Engineer: The target is an arsenate reductase family protein from Amygdalobacter indicium.

Target sequence: MTLYAYRACSTCRRAEKWLQEHQIDYNFVSVKTANLQTSDIVRWQKLSNLPLKRFFNTSGQVYRRLNLKDKLATLTEDEQRQILISDGMLLKRPILVAENFVLVGFQEAEWAAKLDKLA

Starting minibinder: GVKFKNMDEAFKYLKDLFKHNKKIRKIIIKNFGITEKELDKLMDDIVDDVLMEYEDLDEFEISEDDVIKAIQ

Modelled complex:
């Protein structure tokens, strides 16, 4: 499993602590260096069953500076995915990517439901 | 605590707090396992991550205890 996260992110640190306490192995990938393609985002949307907006860090400085709250609705999903991968600080984190599911943001109950079956 | 209606105002407040509050700076350095130089380089990103908890709120209040809890 791969955890897409940011080293200085407190929510990401809580997710890592939870994974380690449950003895779940993972590879850490920084959202700033992940080298994502739009096809990765399409795959993650499928595996999470989440809309594309859930993948944006909407409180973030980059999101606000680019005025994406007003702009995203005027764009195709392919255009939105291009923007999302253009700056890793736009990406919601943490994101846990497994073979057959994707979790976006850390919610302990949701992670327990998906991951306790793997222990 | 301090009340905000605007993420940009909250960002400026937290950035100033992380620049000048020695107690909070020491907590970040210890808990994140980073140097003081790394904190100064990463400060904007750390502030953004703290503010994720207030995503979608029209108004919110941040106390020093809220900040300390978020960086633990």
């Amino acid at each position: 499993m791969t955890l897409y996260a940011y080293r200085a992110c407190s929510t990401c640190r809580r997710a890592e602590k939870w994974l380690q306490e449950h003895q779940i192995d993972y590879n850490f990938v920084s959202v700033k260096t992940a080298n994502l393609q739009t096809s990765d985002i399409v795959r993650w949307q499928k595996l999470s069953n989440l809309p594309l907006k859930r993948f944006f860090n909407t409180s973030g400085q980059v999101y606000r500076r680019l005025n994406l709250k007003d702009k995203l609705a005027t764009l195709t999903e392919d255009e939105q995915r291009q923007i999302l991968i253009s700056d890793g600080m736009l990406l919601k984190r943490p994101i846990l990517v497994a073979e057959n599911f994707v979790l976006v943001g850390f919610q302990e109950a949701e992670w327990a439901a998906k991951l306790d079956k793997l222990a | 605590g301090v009340k905000f209606k605007n993420m940009d105002e909250a960002f400026k407040y937290l950035k100033d707090l992380f620049k000048h509050n020695k107690k909070i700076r020491k907590i970040i350095i210890k808990n994140f396992g980073i140097t003081e130089k790394e904190l100064d380089k990463l400060m904007d990103d750390i502030v953004d991550d703290v503010l994720m908890e207030y995503e979608d709120l029209d108004e919110f209040e941040i106390s020093e205890d809220d900040v300390i809890k978020a960086i633990q």

All structures and effects discussed here come from computational prediction, not measurement.

Is D48Q predicted to strengthen the binder's hold on the target?

Analyst: No, predicted binding gets weaker. Asp48, in the binder's third helix, rests against the target's Gly60 and Gln61 and hydrogen bonds to the Gln61 backbone. With glutamine, the binder cannot be placed reliably. A short, charged side chain may suit that backbone better than a longer, neutral one.

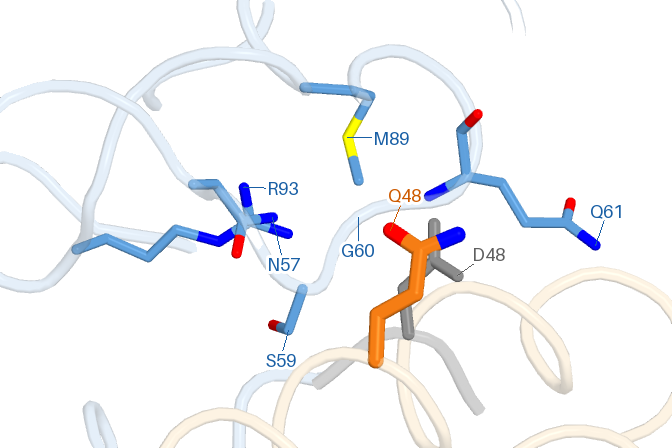
D48Q near target Gly60 and Gln61, with the old side chain in gray, the new one in orange and target residues in blue. The close-ups each come from a single predicted structure, whose polar contacts are dashed; the description keeps to bonds found in a majority of the models.

Engineer: Tell me what D48G does to predicted affinity.

Analyst: It lowers it relative to the starting design, and the modelled binding position is again uncertain. Glycine has no side chain to reach the target's Gln61, and it tends to destabilize helices. Taken with the glutamine result, this suggests that aspartate's particular fit matters, and Asp48 stays.

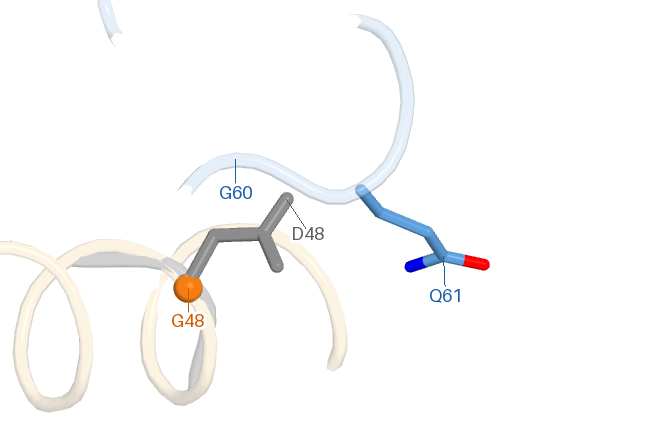
D48G laid onto the earlier design's pose, beside target Gly60 and Gln61.

Engineer: Should L42F be considered a gain-of-binding mutant in the predictions?

Analyst: No, it is predicted to lose binding. Leu42, in the binder's third helix, only grazes the target's Tyr6 and Arg7, and the phenylalanine mutant has no dependable arrangement on the target. Such light contacts don't explain the loss. The leucine is kept.

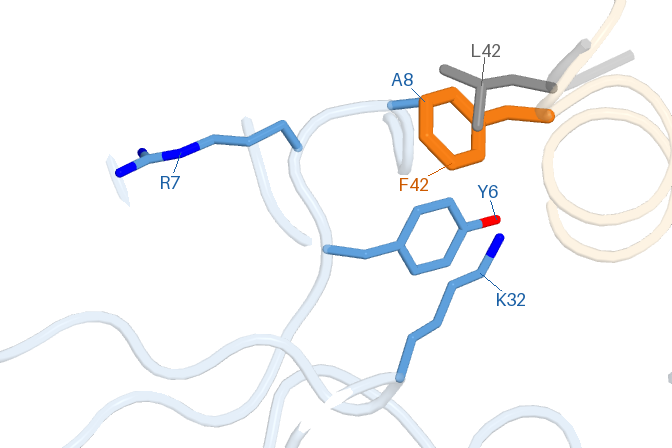
L42F with target Tyr6, Arg7, Ala8 and Lys32.

Engineer: Is E53R expected to make this a weaker binder?

Analyst: No, predicted binding is about the same. Glu53, in the binder's third helix, hydrogen bonds to target Thr11 and forms a salt bridge with target Arg14. Arginine instead puts a positive charge beside Arg14, and the binder shifts. Its Asp49 loses a salt bridge to target Arg93 but gains hydrogen bonds to target Ser10, which binder Phe32 now also touches. These gains may offset the losses. The mutation is not carried forward.

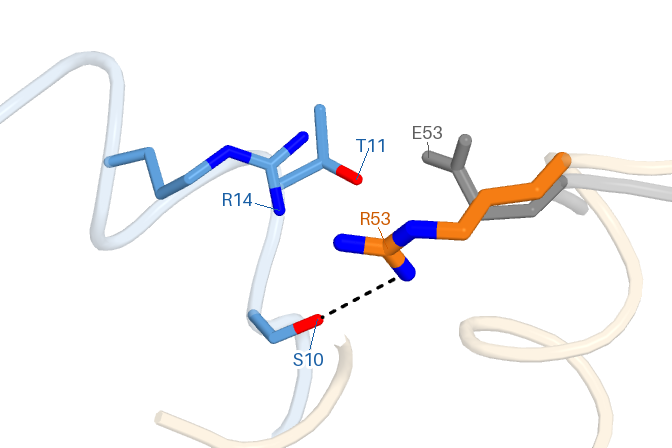
E53R with target Ser10, Thr11 and Arg14.

Engineer: Say whether F11K hurts or helps modelled binding.

Analyst: It hurts. Phe11, in the binder's first helix, lies against the target's Gln61, whereas lysine leaves no trustworthy model of the complex. Losing the ring could contribute, as could bringing a positive charge near the target's Arg64. The starting design remains the best design so far.

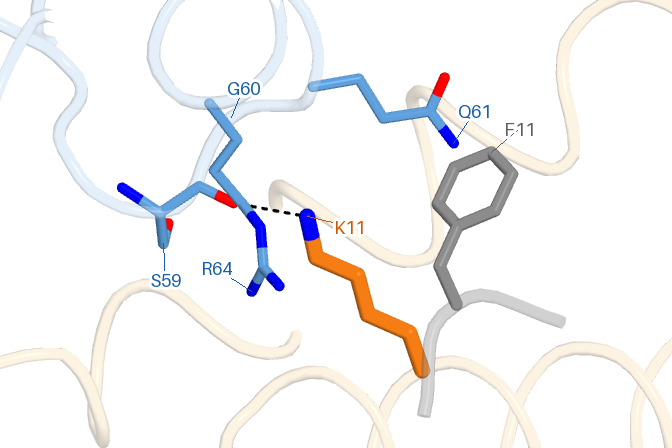
F11K with target Ser59, Gly60, Gln61 and Arg64.

Engineer: Does F32L+D45G strengthen the predicted hold on the target?

Analyst: No, computed binding weakens, and neither mutation is kept. Phe32, in the binder's second helix, contacts target Ala8 and Arg13. Asp45, in its third helix, sits against target Tyr6 and Met89, hydrogen bonds to that tyrosine and forms a salt bridge with target Lys32. The double mutant's placement is unreliable. Stripping away the aspartate side chain is a plausible cause, but this mutant cannot separate the two effects.

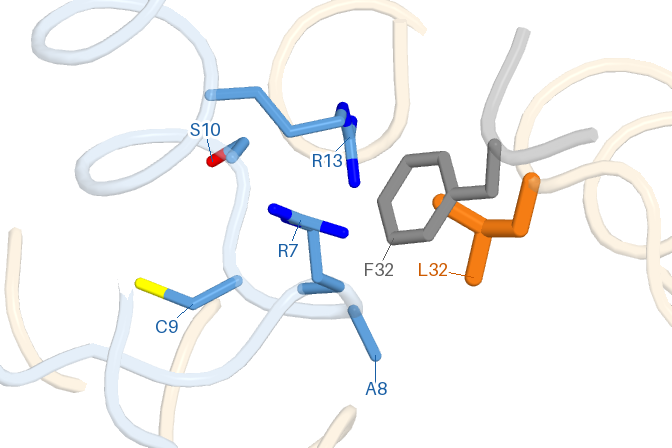
F32L with target Ala8, Ser10 and Arg13.

Engineer: What does E38K do to computed affinity?

Analyst: It leaves it essentially unchanged. Position 38, in the binder's third helix, makes no lasting contact with the target as either glutamate or lysine, which probably explains why reversing the charge matters so little. Glu38 stays.

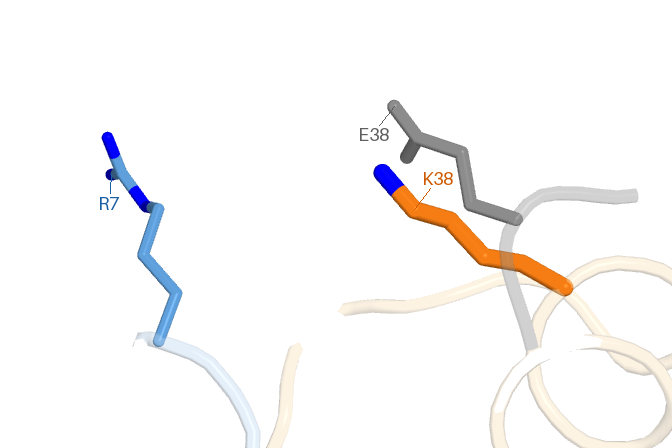
E38K with target Arg7.

Engineer: Does D45W count as a predicted gain-of-binding mutant?

Analyst: Yes, the predicted gain is large. Binder position 45 gives up aspartate's salt bridge to target Lys32, but tryptophan lies against the target's Tyr6, Val31, Lys32, Gly88, Met89 and Arg93. The binder shifts, and its Gln72 gains a backbone hydrogen bond with target Arg13.

This patch seems to reward broad nonpolar coverage more than charge pairing. Even lysine and arginine have hydrocarbon stretches on which a large ring can rest. This is now the best design so far.

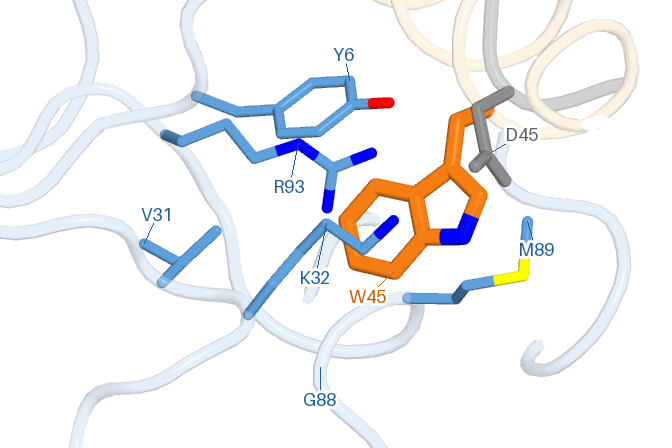
D45W with target Tyr6, Val31, Lys32, Gly88, Met89 and Arg93.

Engineer: With Trp45 in place, is M52Q predicted to make a weaker binder?

Analyst: Yes, a weaker one. Met52, in the binder's third helix, now nestles against target Asn57, Lys92 and Arg93. Glutamine still touches Asn57 and hydrogen bonds to the Arg93 backbone, but loses the other packing. Binder Glu55 also loses its hydrogen bond to the backbone of target Thr58. The new polar contact apparently cannot replace a nonpolar fit, and Met52 stays.

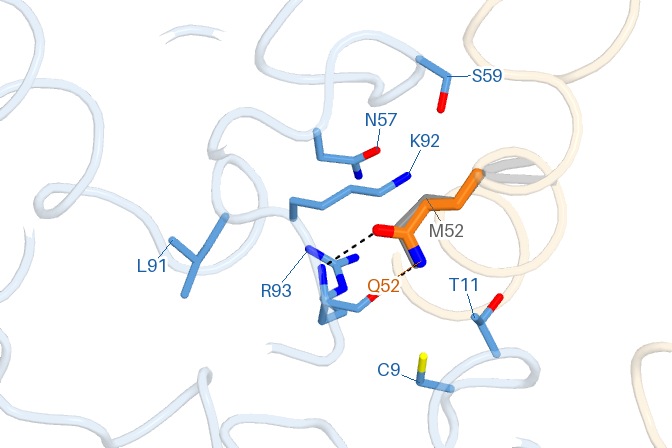
M52Q with target Asn57, Lys92 and Arg93.

Engineer: Does E55Q help or hurt in the predictions?

Analyst: It hurts predicted binding. Glu55, in a binder loop, hydrogen bonds to the side chain and backbone of target Thr58, touches target Ser59 and forms a salt bridge with target Lys92. Glutamine keeps the Ser59 contact, but loses Thr58 and offers Lys92 only a hydrogen bond. The two side chains are nearly the same size, so the charged carboxylate is probably what matters. Glu55 is retained.

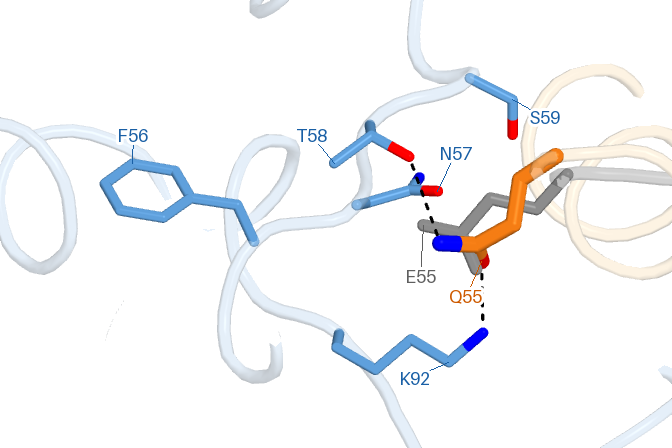
E55Q with target Thr58, Ser59 and Lys92.

Engineer: Is F11D+F32L expected to tighten the binder's grip?

Analyst: Yes, it strengthens predicted binding, and both mutations are carried forward. Binder position 11 trades phenylalanine's contact with target Gln61 for packing and a salt bridge with target Arg64. Gln61 now hydrogen bonds with the binder's Lys15, Asp48 and the backbone of Asp44. Binder Leu32 keeps the contact with target Ala8 but not Arg13, and binder Ile46 loses touch with Ala8.

An acid beside Arg64 is an appealing explanation and fits the poor result with lysine, but neither mutation can take the credit alone.

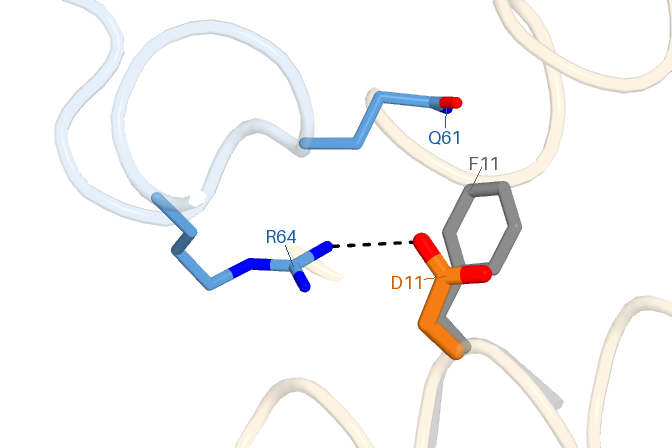
F11D with target Gln61 and Arg64.

Engineer: Tell me what adding G33E does to modelled affinity.

Analyst: It raises it. Gly33, in a binder loop, has no persistent contact with the target, while glutamate lies along target Arg13 and forms a salt bridge with it. Binder Leu32 also gains contact with target Ser10, and binder Ala70 a backbone hydrogen bond with target Arg14. In exchange, binder Asp48 loses its packing against target Gln61, and binder Glu53 its hydrogen bond to target Thr11. The added charge pair likely tips the balance, and Glu33 joins the best design so far.

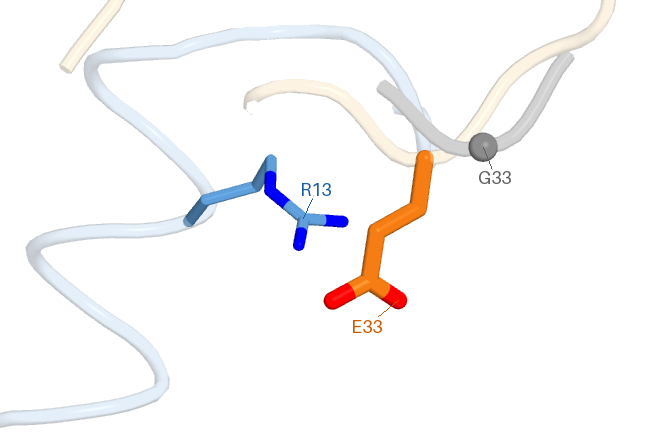
G33E with target Arg13.

Engineer: Should E55Y be considered a predicted gain of binding?

Analyst: No, it is computed to lose binding. Tyrosine merely brushes the target's Thr58 and Ser59, without glutamate's hydrogen bonds to Thr58 or its salt bridge to target Lys92. As with glutamine, the result suggests that this site prefers a carboxylate, and aromatic bulk is no substitute. The binder keeps Glu55.

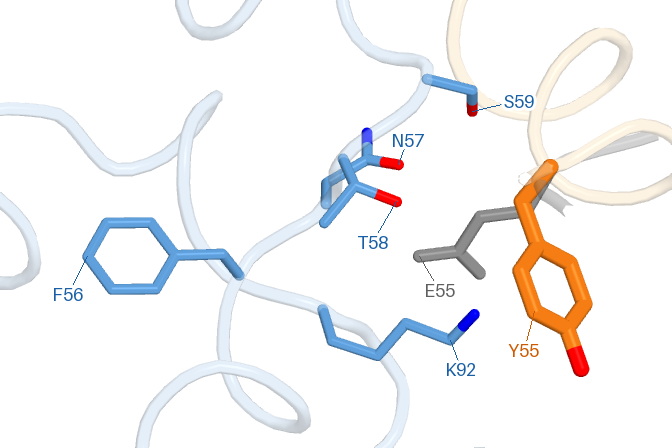
E55Y with target Thr58, Ser59 and Lys92.

Engineer: Does M52L make this a weaker binder in the predictions?

Analyst: No, expected binding stays roughly where it was. In the best design so far, Met52 contacts target Asn57 and Lys92, and leucine retains only Lys92. Since leucine is tolerated where glutamine is not, nonpolar contact with Lys92 may matter more than the exact shape of the side chain. Methionine remains in place.

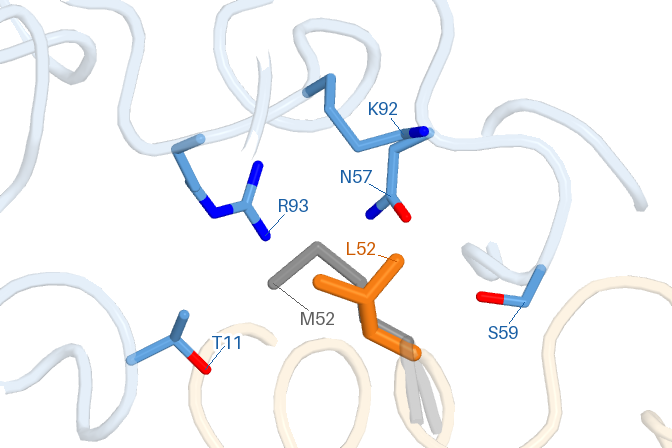
M52L with target Asn57, Lys92 and Arg93.

Engineer: Say whether D11Y hurts or helps computed binding.

Analyst: It hurts. Tyrosine touches and hydrogen bonds to target Gln61, but gives up aspartate's packing and salt bridge with target Arg64. The binder's Lys15 and Asp44 also lose their contacts with Gln61. Aspartate may do better because it pairs with the arginine while leaving Gln61 room for other partners. Asp11 stays.

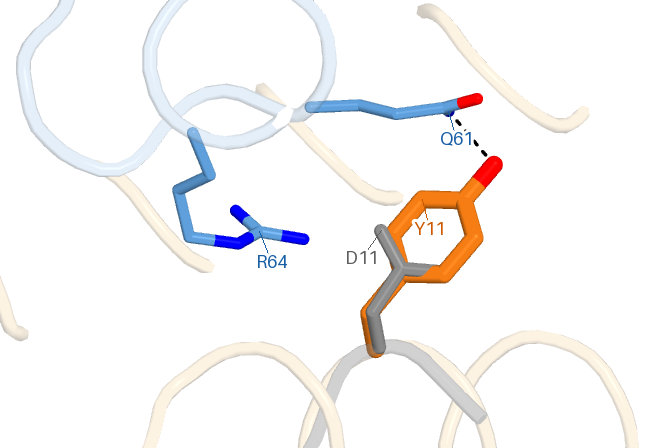
D11Y with target Gln61 and Arg64.

Engineer: Does N31Y+D49A strengthen the modelled hold on the target?

Analyst: No, predicted binding gets weaker. Asn31, in the binder's second helix, makes a backbone hydrogen bond with target Arg13, while tyrosine finds no stable contact. Asp49, in its third helix, touches target Tyr6 and Cys9, hydrogen bonds to Tyr6 and forms a salt bridge with target Arg93. Alanine simply rests against target Ala8 and Cys9.

Elsewhere, the binder's Leu42, Asp48 and Met52 gain packing with target Lys32, Met89 and Cys9, respectively, while its Asp11, Leu32 and Glu33 lose packing with target Arg64, Ser10 and Arg13. The lost polar bonds may account for the decline, though neither mutation can be singled out. Both are dropped.

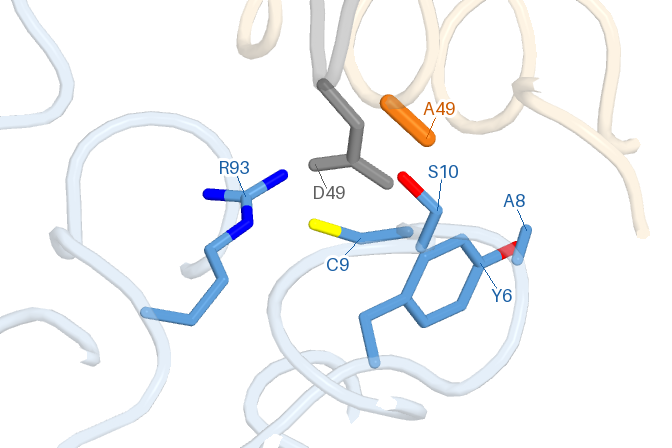
D49A with target Tyr6, Ala8, Cys9 and Arg93.

Engineer: Which design comes out best overall?

Analyst: The one carrying F11D+F32L+G33E+D45W, which is predicted to bind far better than the starting design.

Final sequence: GVKFKNMDEADKYLKDLFKHNKKIRKIIIKNLEITEKELDKLMDWIVDDVLMEYEDLDEFEISEDDVIKAIQ

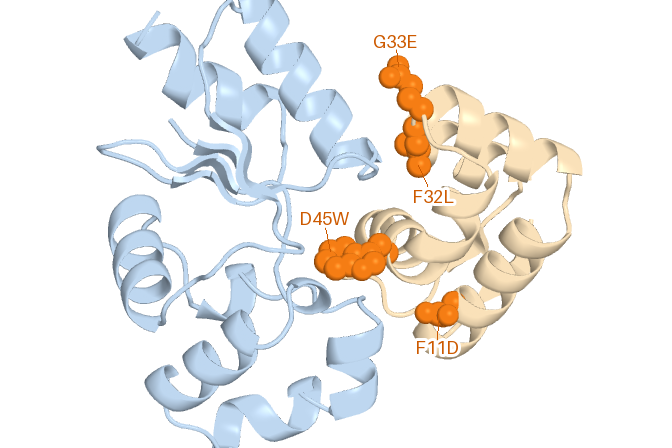
The whole final complex, with the target in pale blue, the binder in pale orange and the side chains that differ from the start as orange spheres.

Engineer: What does this target want from a binder?

Analyst: The predictions favor a large aromatic side chain at binder position 45, where tryptophan covers the target patch around Tyr6, Val31 and Met89. They also favor a nonpolar residue at binder position 52, either methionine or leucine, against target Lys92.

Around these, they favor acids facing the target's positive residues: binder Asp11 with Arg64, Glu33 with Arg13, and Glu55 with Lys92 and the nearby Thr58. Binder Asp48 suits the target backbone at Gln61. Binder Asp49, facing target Arg93, and binder Leu32, against target Ala8 and Ser10, also look worth keeping, though their evidence comes only from double mutants.

On the binder, the predictions argue against lysine or tyrosine at 11, phenylalanine at 42, glutamine or glycine at 48, glutamine at 52, and glutamine or tyrosine at 55. Charge reversals at 38 and 53 change little, so negative charge appears to pay at particular sites rather than everywhere.